Side-chain replacements in a minibinder against an HNH endonuclease domain-containing protein

The target is an HNH endonuclease domain-containing protein from Coprobacillaceae, possibly a single domain of it: MQEGKIIDFYTGDILEQNDISLDHVIPWSFMYSDDIWNLVITSKSVNSKKSNSIPSEETIKKLEIRNKELLDILKEGNKYYQELKLAIKNDYVQKFYISYKL

The starting design is a 71-residue minibinder: MKKIKLTEKELDNLANMAKQIVKQLIEMIKEKGYEPTEEDYDDAAVAAYAMIIVPLGYDEELFKKLLKKVR

The two are predicted to dock like this:
Amino acid sequence: MQEGKIIDFYTGDILEQNDISLDHVIPWSFMYSDDIWNLVITSKSVNSKKSNSIPSEETIKKLEIRNKELLDILKEGNKYYQELKLAIKNDYVQKFYISYKL
Amino acid sequence: MKKIKLTEKELDNLANMAKQIVKQLIEMIKEKGYEPTEEDYDDAAVAAYAMIIVPLGYDEELFKKLLKKVR
């Protein structure tokens, strides 16, 4: 009944078909990049409310786990695999999070 | 851990949502000034489905079925 639904990264809520958005966990206004290690699926309303707020430590931890799981599914020939592998190797989530909070 | 069986309608719904994610990934390539290649679309489709199934814990067979519908 609820199976086949997409889950909001931030809230854990089920997303509706018209309400899907890719969001930068560390805001684009700081990163100036669209690399997949920083992109999550959320609703348009959550995306708007988040804006440029500082992500919580819990959100950042969740993103780190998501990136490792995502890398396990992707294959070496995929360009997004290469982006993730580099980001995980160099701890980009933590590095940019620390920079953003300063 | 849990294997999830989906109806054809549920699979179509996921594929439509995955296409929205692919569209956004492709727009990001275009914003850099590049014309997307067929390989860019293939890579984006794979990434979109991976992003969808990670939080749900779906198995590899479901992943393959979803890829067939987006392409």
């Amino acid at each position: 009944m609820q199976e086949g639904k997409i889950i909001d990264f931030y809230t854990g809520d089920i997303l509706e078909q018209n309400d899907i958005s890719l969001d930068h966990v560390i805001p684009w206004s700081f990163m100036y990049s669209d690399d997949i290690w920083n992109l999550v699926i959320t609703s348009k309303s959550v995306n708007s409310k988040k804006s440029n707020s500082i992500p919580s430590e819990e959100t950042i931890k969740k993103l780190e786990i998501r990136n490792k799981e995502l890398l396990d599914i992707l294959k070496e020939g995929n360009k997004y695999y290469q982006e993730l592998k580099l980001a995980i190797k160099n701890d980009y989530v933590q590095k940019f999070y620390i920079s953003y909070k300063l | 851990m849990k294997k999830i069986k989906l109806t054809e309608k549920e699979l179509d719904n996921l594929a439509n949502m995955a296409k929205q994610i692919v569209k956004q990934l492709i727009e990001m390539i275009k914003e850099k000034g590049y014309e997307p290649t067929e390989e860019d679309y293939d890579d984006a489709a794979v990434a979109a489905y991976a992003m969808i199934i990670v939080p749900l814990g779906y198995d590899e067979e479901l992943f393959k079925k979803l890829l067939k519908k987006v392409r």

The site has a hydrophobic middle, including target Ile6, Ile20, Leu22, Ile41, Leu70 and Ile73, bordered by polar residues such as Glu3, Asp34, Asn78 and Lys79. The binder covers it mainly with its first two helices. All structures and binding outcomes here come from computation, and none has been measured. Each variant is made from, and compared with, the best design so far, called the parent.

Q: What does K2R+Q24R do to the starting design?

A: Predicted binding is about the same, so the parent stays. In the binder's opening loop, Arg2 forms a salt bridge with target Glu3, which Lys2 only grazes. In helix 1, Arg24 still touches target Leu22 but loses Gln24's hydrogen bonds to the target backbone at Ile20 and Leu22. Gain and loss may cancel.

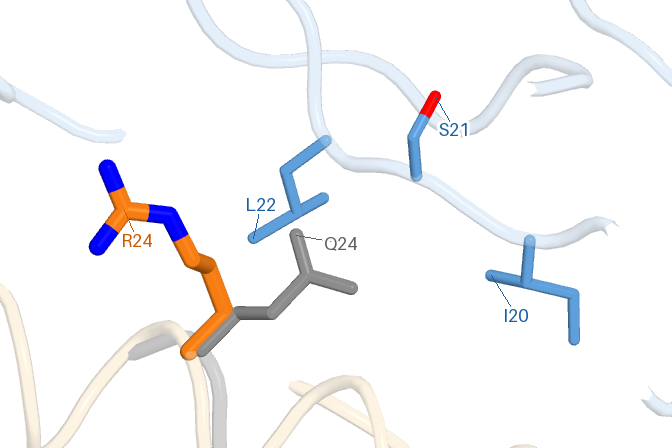
Q24R beside target Ile20, Ser21 and Leu22, with the old side chain gray, the new one orange and target residues blue. Here and below, any dashes link polar atoms that lie close in one sampled model; only those that persist from model to model count as bonds in the text.

Q: How does L14N+I21L fare?

A: The predicted effect is neutral, and neither replacement is kept. Binder Leu14 rests on target Gly4, while Asn14 also reaches Lys5 and Ile6 and hydrogen-bonds to the Lys5 backbone. Binder Leu21 meets the same hydrophobic residues as Ile21. Binder Gln24 loses its bond to target Ile20, possibly offsetting the new one.

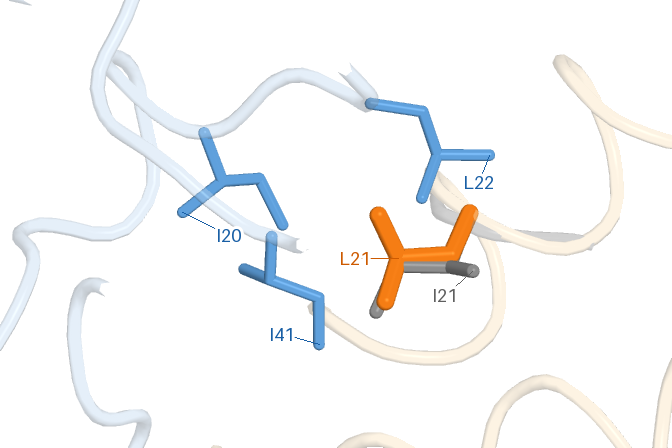
I21L beside target Ile20, Leu22 and Ile41.

Q: What follows from A44Q+I53V?

A: The pair is predicted to diminish binding and is dropped. In binder helix 2, Gln44 hydrogen-bonds to target Tyr80, which Ala44 hardly reaches, and Val53 keeps the contact with target Ile73. Binder Asp43 loses its bond to the target Lys79 backbone. The larger glutamine may disturb this corner, but the contacts give no clear cause.

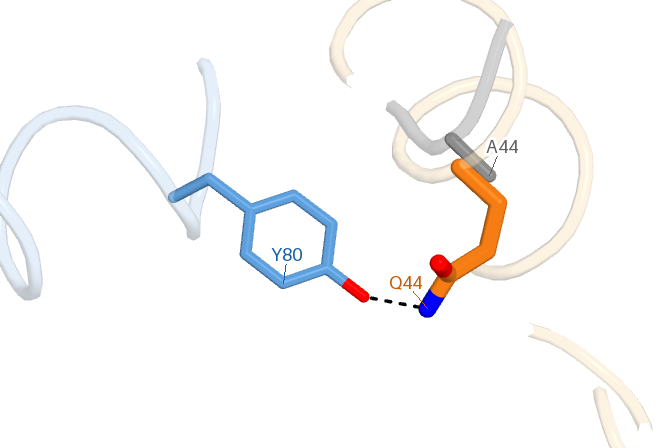
A44Q beside target Tyr80.

Q: What is the effect of A47S+L56I?

A: Modelled binding hardly changes, and the parent stands. Binder Ser47 lies against target Tyr80, as alanine does, and adds a hydrogen bond to Asn78. Such a bond may only repay the cost of taking a hydroxyl out of water. Binder position 56 just brushes target Lys5 with either side chain.

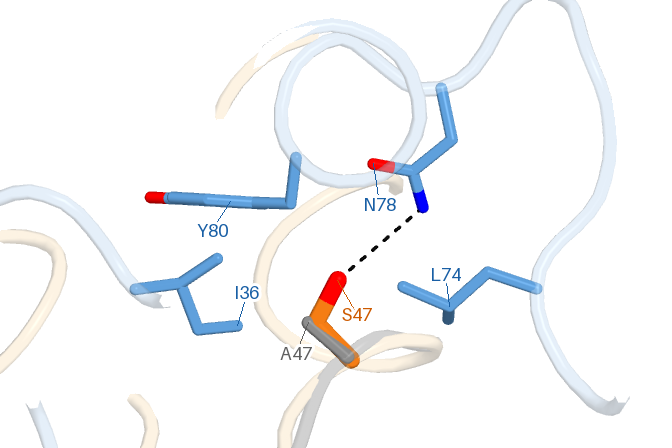
A47S among target Ile36, Leu74, Asn78 and Tyr80.

Q: How does M28H+E39N+A47V compare with the parent?

A: It is predicted to bind about equally and is not kept. Binder Val47 reaches beyond target Tyr80 to Ile36 and Leu74. However, binder His28 largely gives up methionine's contacts with target Leu22, Asp34 and Leu39, and binder Asn39 loses a faint contact with target Gly77. Packing gained on one helix may balance packing lost on the other.

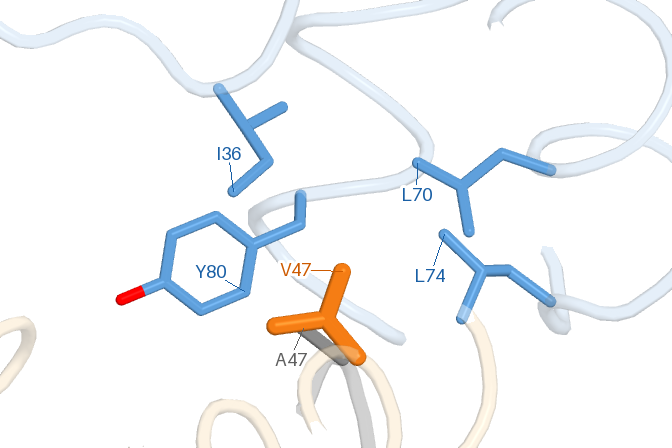
A47V among target Ile36, Leu70, Leu74 and Tyr80.

Q: What happens with M28K+E31H?

A: Predicted binding stays level, so the parent is unchanged. Binder Lys28 forms a salt bridge with target Asp34, and His31 removes a binder negative charge near that same aspartate. The charges look better matched, but lysine lacks methionine's contact with target Leu22, and salt bridges exposed to water often contribute little.

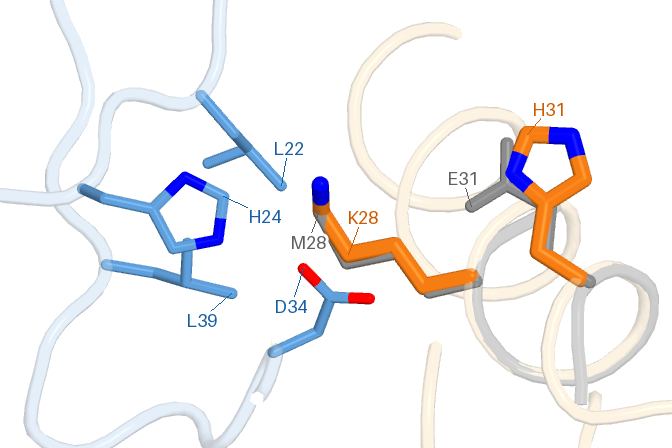
M28K+E31H near target Leu22, His24, Asp34 and Leu39.

Q: What does M17Q+V46L+P55N do?

A: It is predicted to boost binding and becomes the parent. Binder Pro55 simply rests against target Ile7, whereas Asn55 hydrogen-bonds to that residue's backbone and touches Ile6. Binder Gln17 keeps methionine's partners, and Leu46, like valine, scarcely meets the target. New contacts elsewhere include binder Asn13 with target Gln17 and binder Val54 with target Arg66. An amide suits exposed loop backbone, but no replacement can be credited alone.

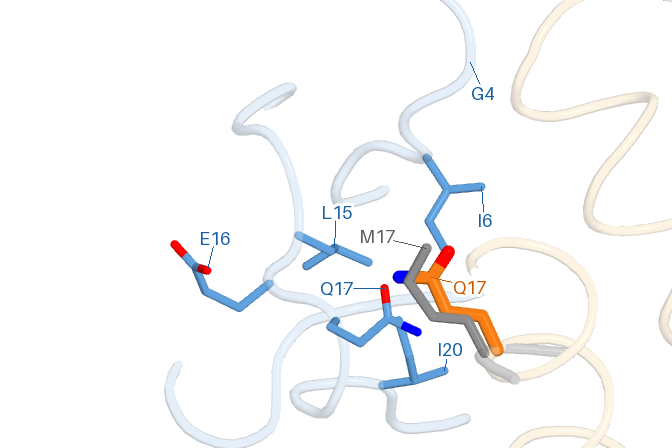
M17Q beside target Ile6, Gln17, Ile20 and their neighbours.

Q: What comes of K30E+Y34K+N55I?

A: The predicted effect is neutral, and the variant is set aside. Binder positions 30 and 34 have no lasting target contact before or after. Binder Ile55 trades the backbone bond to target Ile7 for hydrophobic contact with Ile41, while still touching Ile6. This suggests that packing can stand in for the bond.

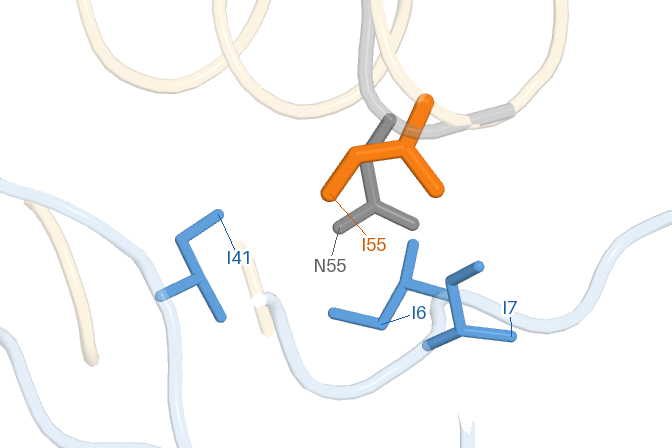
N55I beside target Ile6, Ile7 and Ile41.

Q: How does L46V+I53A fare?

A: Computed binding is much the same, so the parent remains. Binder position 46 stays at the fringe of target Leu74 and Asn78. Binder Ala53 loses most of isoleucine's contact with target Ile73, but neighbouring binder Val54 picks that residue up, which may compensate.

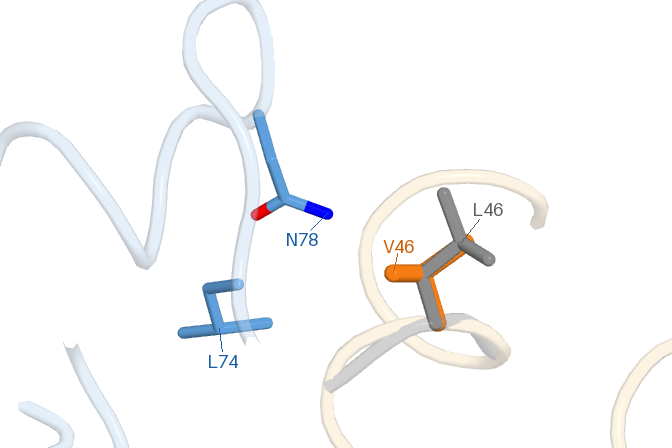
L46V near target Leu74 and Asn78.

Q: What is the effect of E10Q+L14N+L67I?

A: No real change in binding is predicted, and nothing is carried forward. Binder Gln10 and Asn14 turn glancing contacts into hydrogen bonds to the target backbone at Glu3 and Gly4, respectively. Binder position 67 stays off the interface. Binder Ile52 loses contact with target Ile6, perhaps cancelling the polar gains.

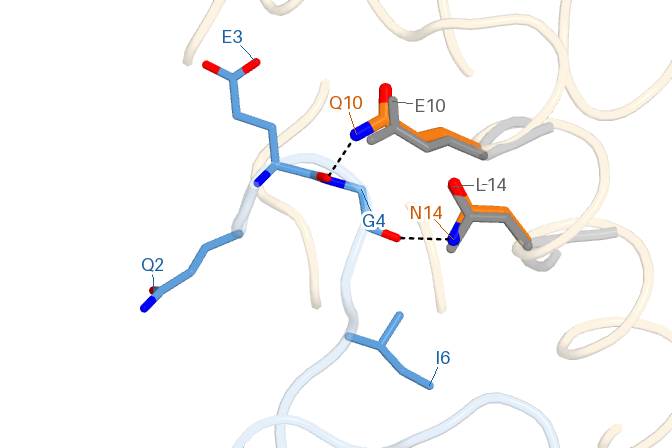
E10Q+L14N near target Gln2, Glu3, Gly4 and Ile6.

Q: What happens with Q17F+M28S?

A: The predicted effect is negative, and the parent is retained. Binder Phe17 leaves target Ile6 and Gln17 for Ser21 and Ile41, keeping Ile20. The short binder Ser28 touches target Asp34 but no longer Leu22 or Leu39. Binder Gln20 and Gln24 also lose backbone bonds to target Gln17 and Ile20. Added bulk at one point and lost bulk at another may unseat helix 1.

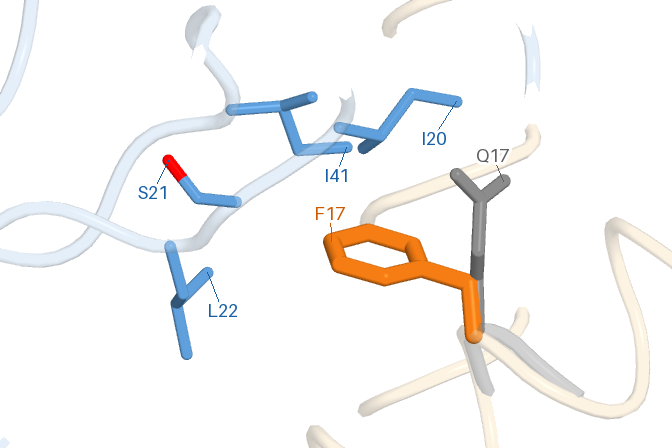
Q17F beside target Ile20, Ser21, Leu22 and Ile41, with the old binder laid onto the new pose.

Q: What follows from L6A+M28E+D43L?

A: This variant is predicted to diminish binding greatly and is discarded. Binder Leu43 still lies along target Asn78, Lys79 and Tyr80, but Asp43's hydrogen bonds to Asn78 and the Lys79 backbone are gone. Binder Glu28 abandons methionine's partners for target Ser33, plausibly repelled by target Asp34. Binder Ala6 no longer reaches target Gly4. All three positions lose something, so the blame cannot be assigned to one.

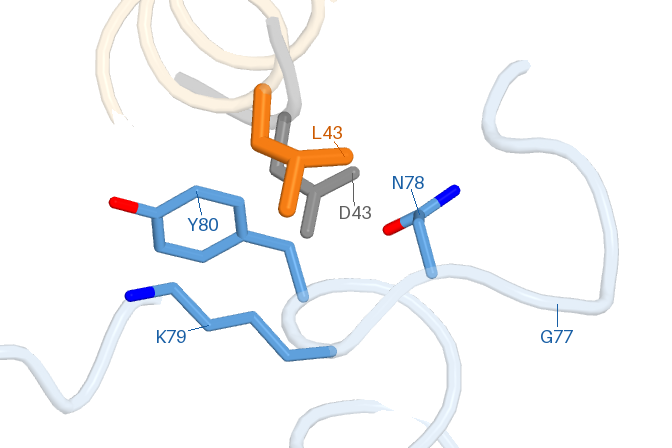
D43L beside target Gly77, Asn78, Lys79 and Tyr80.

Q: How does L14N+Y49A compare with the parent?

A: Its predicted effect is positive, and it becomes the new parent. Binder Asn14 hydrogen-bonds to the backbone of target Gly4, a residue that Leu14 only skims. Binder Asp43 gains a bond to target Asn78 while losing the one to Lys79. Neither tyrosine nor alanine at binder position 49 makes lasting target contact. Since L14N also appears in two neutral variants, the benefit may depend on its companions, perhaps through an indirect effect of Ala49.

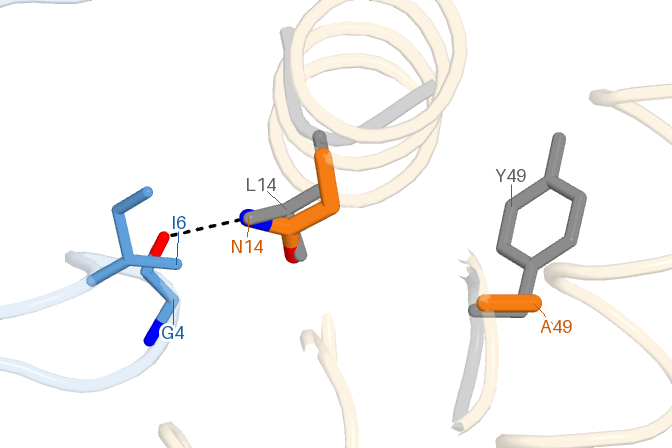
L14N+Y49A shown with target Gly4 and Ile6.

Q: What does E10Q+Q17M+V54L do?

A: Predicted binding holds steady, and the variant is not adopted. Binder Gln10 stays marginal to target Glu3, this time without a hydrogen bond. Binder Met17 adds contacts with target Glu16 and Gln17, and binder Leu54 keeps valine's partners. Losses elsewhere, including binder Gln24's packing against target Leu22, may offset the additions.

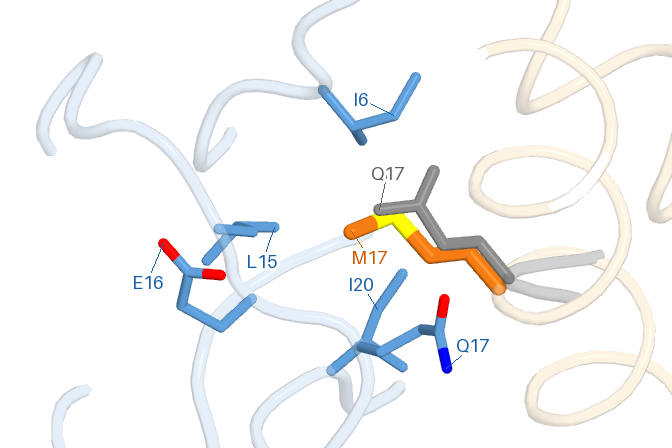
Q17M beside target Ile6, Leu15, Glu16, Gln17 and Ile20.

Q: What comes of K5Q+I29V+V54N?

A: The predicted effect is neutral, leaving the parent in place. Binder Asn54 retains target Ile73 but loses valine's contacts with Arg66, Glu69 and Leu70. Binder Gln5 drops a faint contact with target Glu3, and binder position 29 remains peripheral. The contacts do not explain why these losses cost so little.

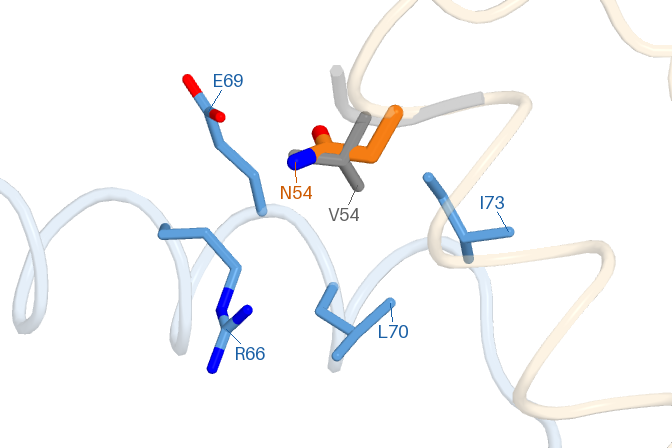
V54N near target Arg66, Glu69, Leu70 and Ile73.

Q: How does I21W+M28Y fare?

A: Binding is expected to be similar, and the parent stays. Binder Trp21 meets target Ile20, Leu22 and Ile41 just as isoleucine does, which suggests that this patch has room for a larger hydrophobic group. Binder Tyr28 keeps target Asp34 but loses Leu22 and Leu39, so neither ring brings a new partner.

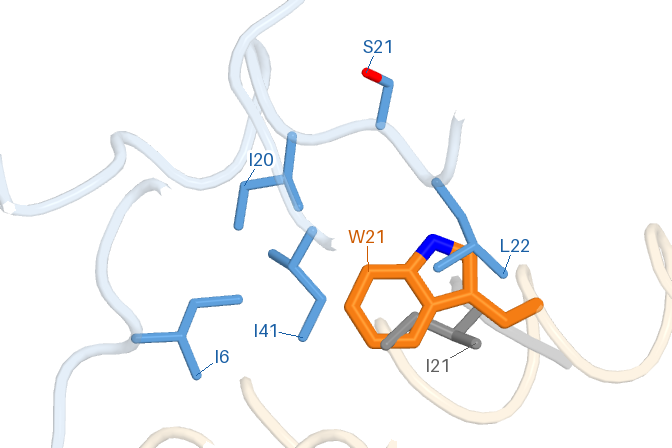
I21W among target Ile6, Ile20, Ser21, Leu22 and Ile41.

Q: What is the effect of L46V+V54L?

A: The pair is predicted to boost binding and is carried forward as the parent. Binder Leu54 meets the same target residues as valine, Arg66, Glu69, Leu70 and Ile73, while binder Val46 draws back from target Leu74. Each replacement also occurs in an earlier neutral variant. Together they may seat helix 2 better against the target helix, though the contacts do not establish this.

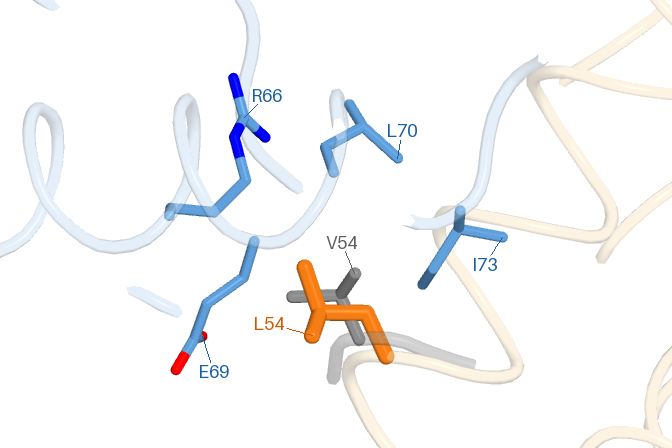
V54L beside target Arg66, Glu69, Leu70 and Ile73.

Q: What happens with A47M+N55G?

A: The predicted effect is negative, so the parent is kept. Binder Met47 extends from target Tyr80 to Ile36, Leu70 and Leu74. Binder Gly55 loses asparagine's contact with target Ile6 and its bond to the Ile7 backbone, and only brushes Lys5. Glycine offers no substitute packing and may loosen the helix, although crowding by methionine could also contribute.

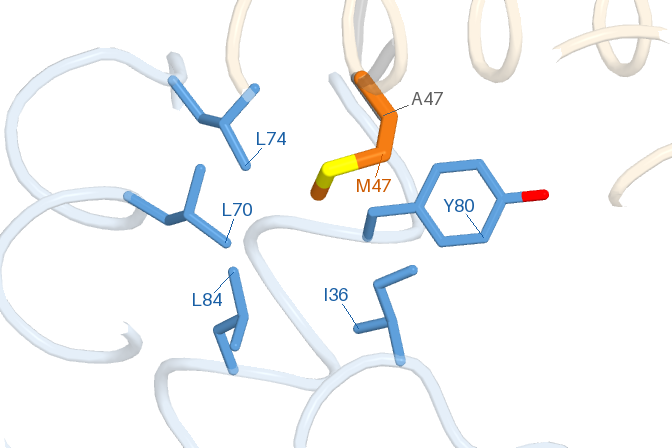
A47M among target Ile36, Leu70, Leu74, Tyr80 and Leu84.

The best design overall is the parent produced by L46V+V54L. Position 46 has returned to valine, so the net change from the start is L14N+M17Q+Y49A+V54L+P55N. It is predicted to bind far better than the starting design, and its interface is modelled with confidence.

Its sequence is: MKKIKLTEKELDNNANQAKQIVKQLIEMIKEKGYEPTEEDYDDAAVAAAAMIILNLGYDEELFKKLLKKVR

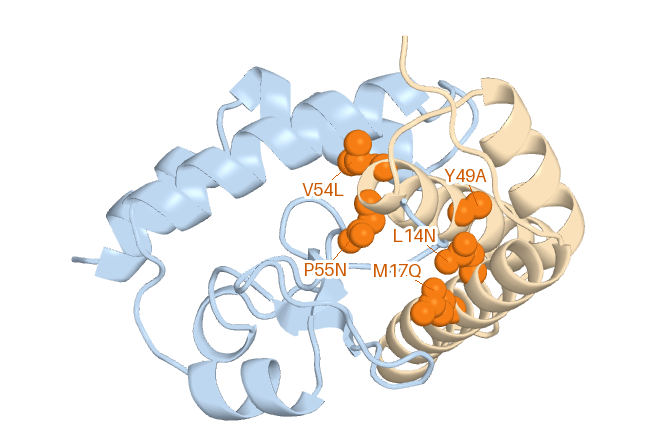
The final complex, with the target pale blue, the binder pale orange and the side chains that differ from the start as orange spheres.

Against this target, the predictions favor a hydrophobic centre with hydrogen bonds around it. On binder helix 1, Ile21, Leu25 and Met28 gather around target Leu22. On helix 2, binder Ala50, Met51 and Leu54 cover the target helix bearing Leu70 and Ile73, and binder Ala47 meets target Tyr80. Serine and valine appear tolerated at position 47, as do leucine and tryptophan at 21. Binder Leu25, Ala50 and Met51 are never replaced, so their roles rest on modelled contacts alone.

At the rim, the predictions favor amides that reach the target backbone: binder Asn14 to Gly4, Gln24 to Ile20 and Leu22, and Asn55 to Ile7, though isoleucine also serves at 55. The best design also keeps binder Asp40 paired with target Lys79, and binder Asp43 hydrogen-bonded at target Asn78 and Lys79.

The predictions disfavor the combinations Q17F+M28S, A44Q+I53V, A47M+N55G and, above all, L6A+M28E+D43L. No replacement is tested alone, so the likely hazards are inferences: an acid at binder position 28 near target Asp34, a hydrophobic residue in place of binder Asp43, glycine at 55, and extra bulk at 17, 44 or 47 that comes with the loss of existing contacts.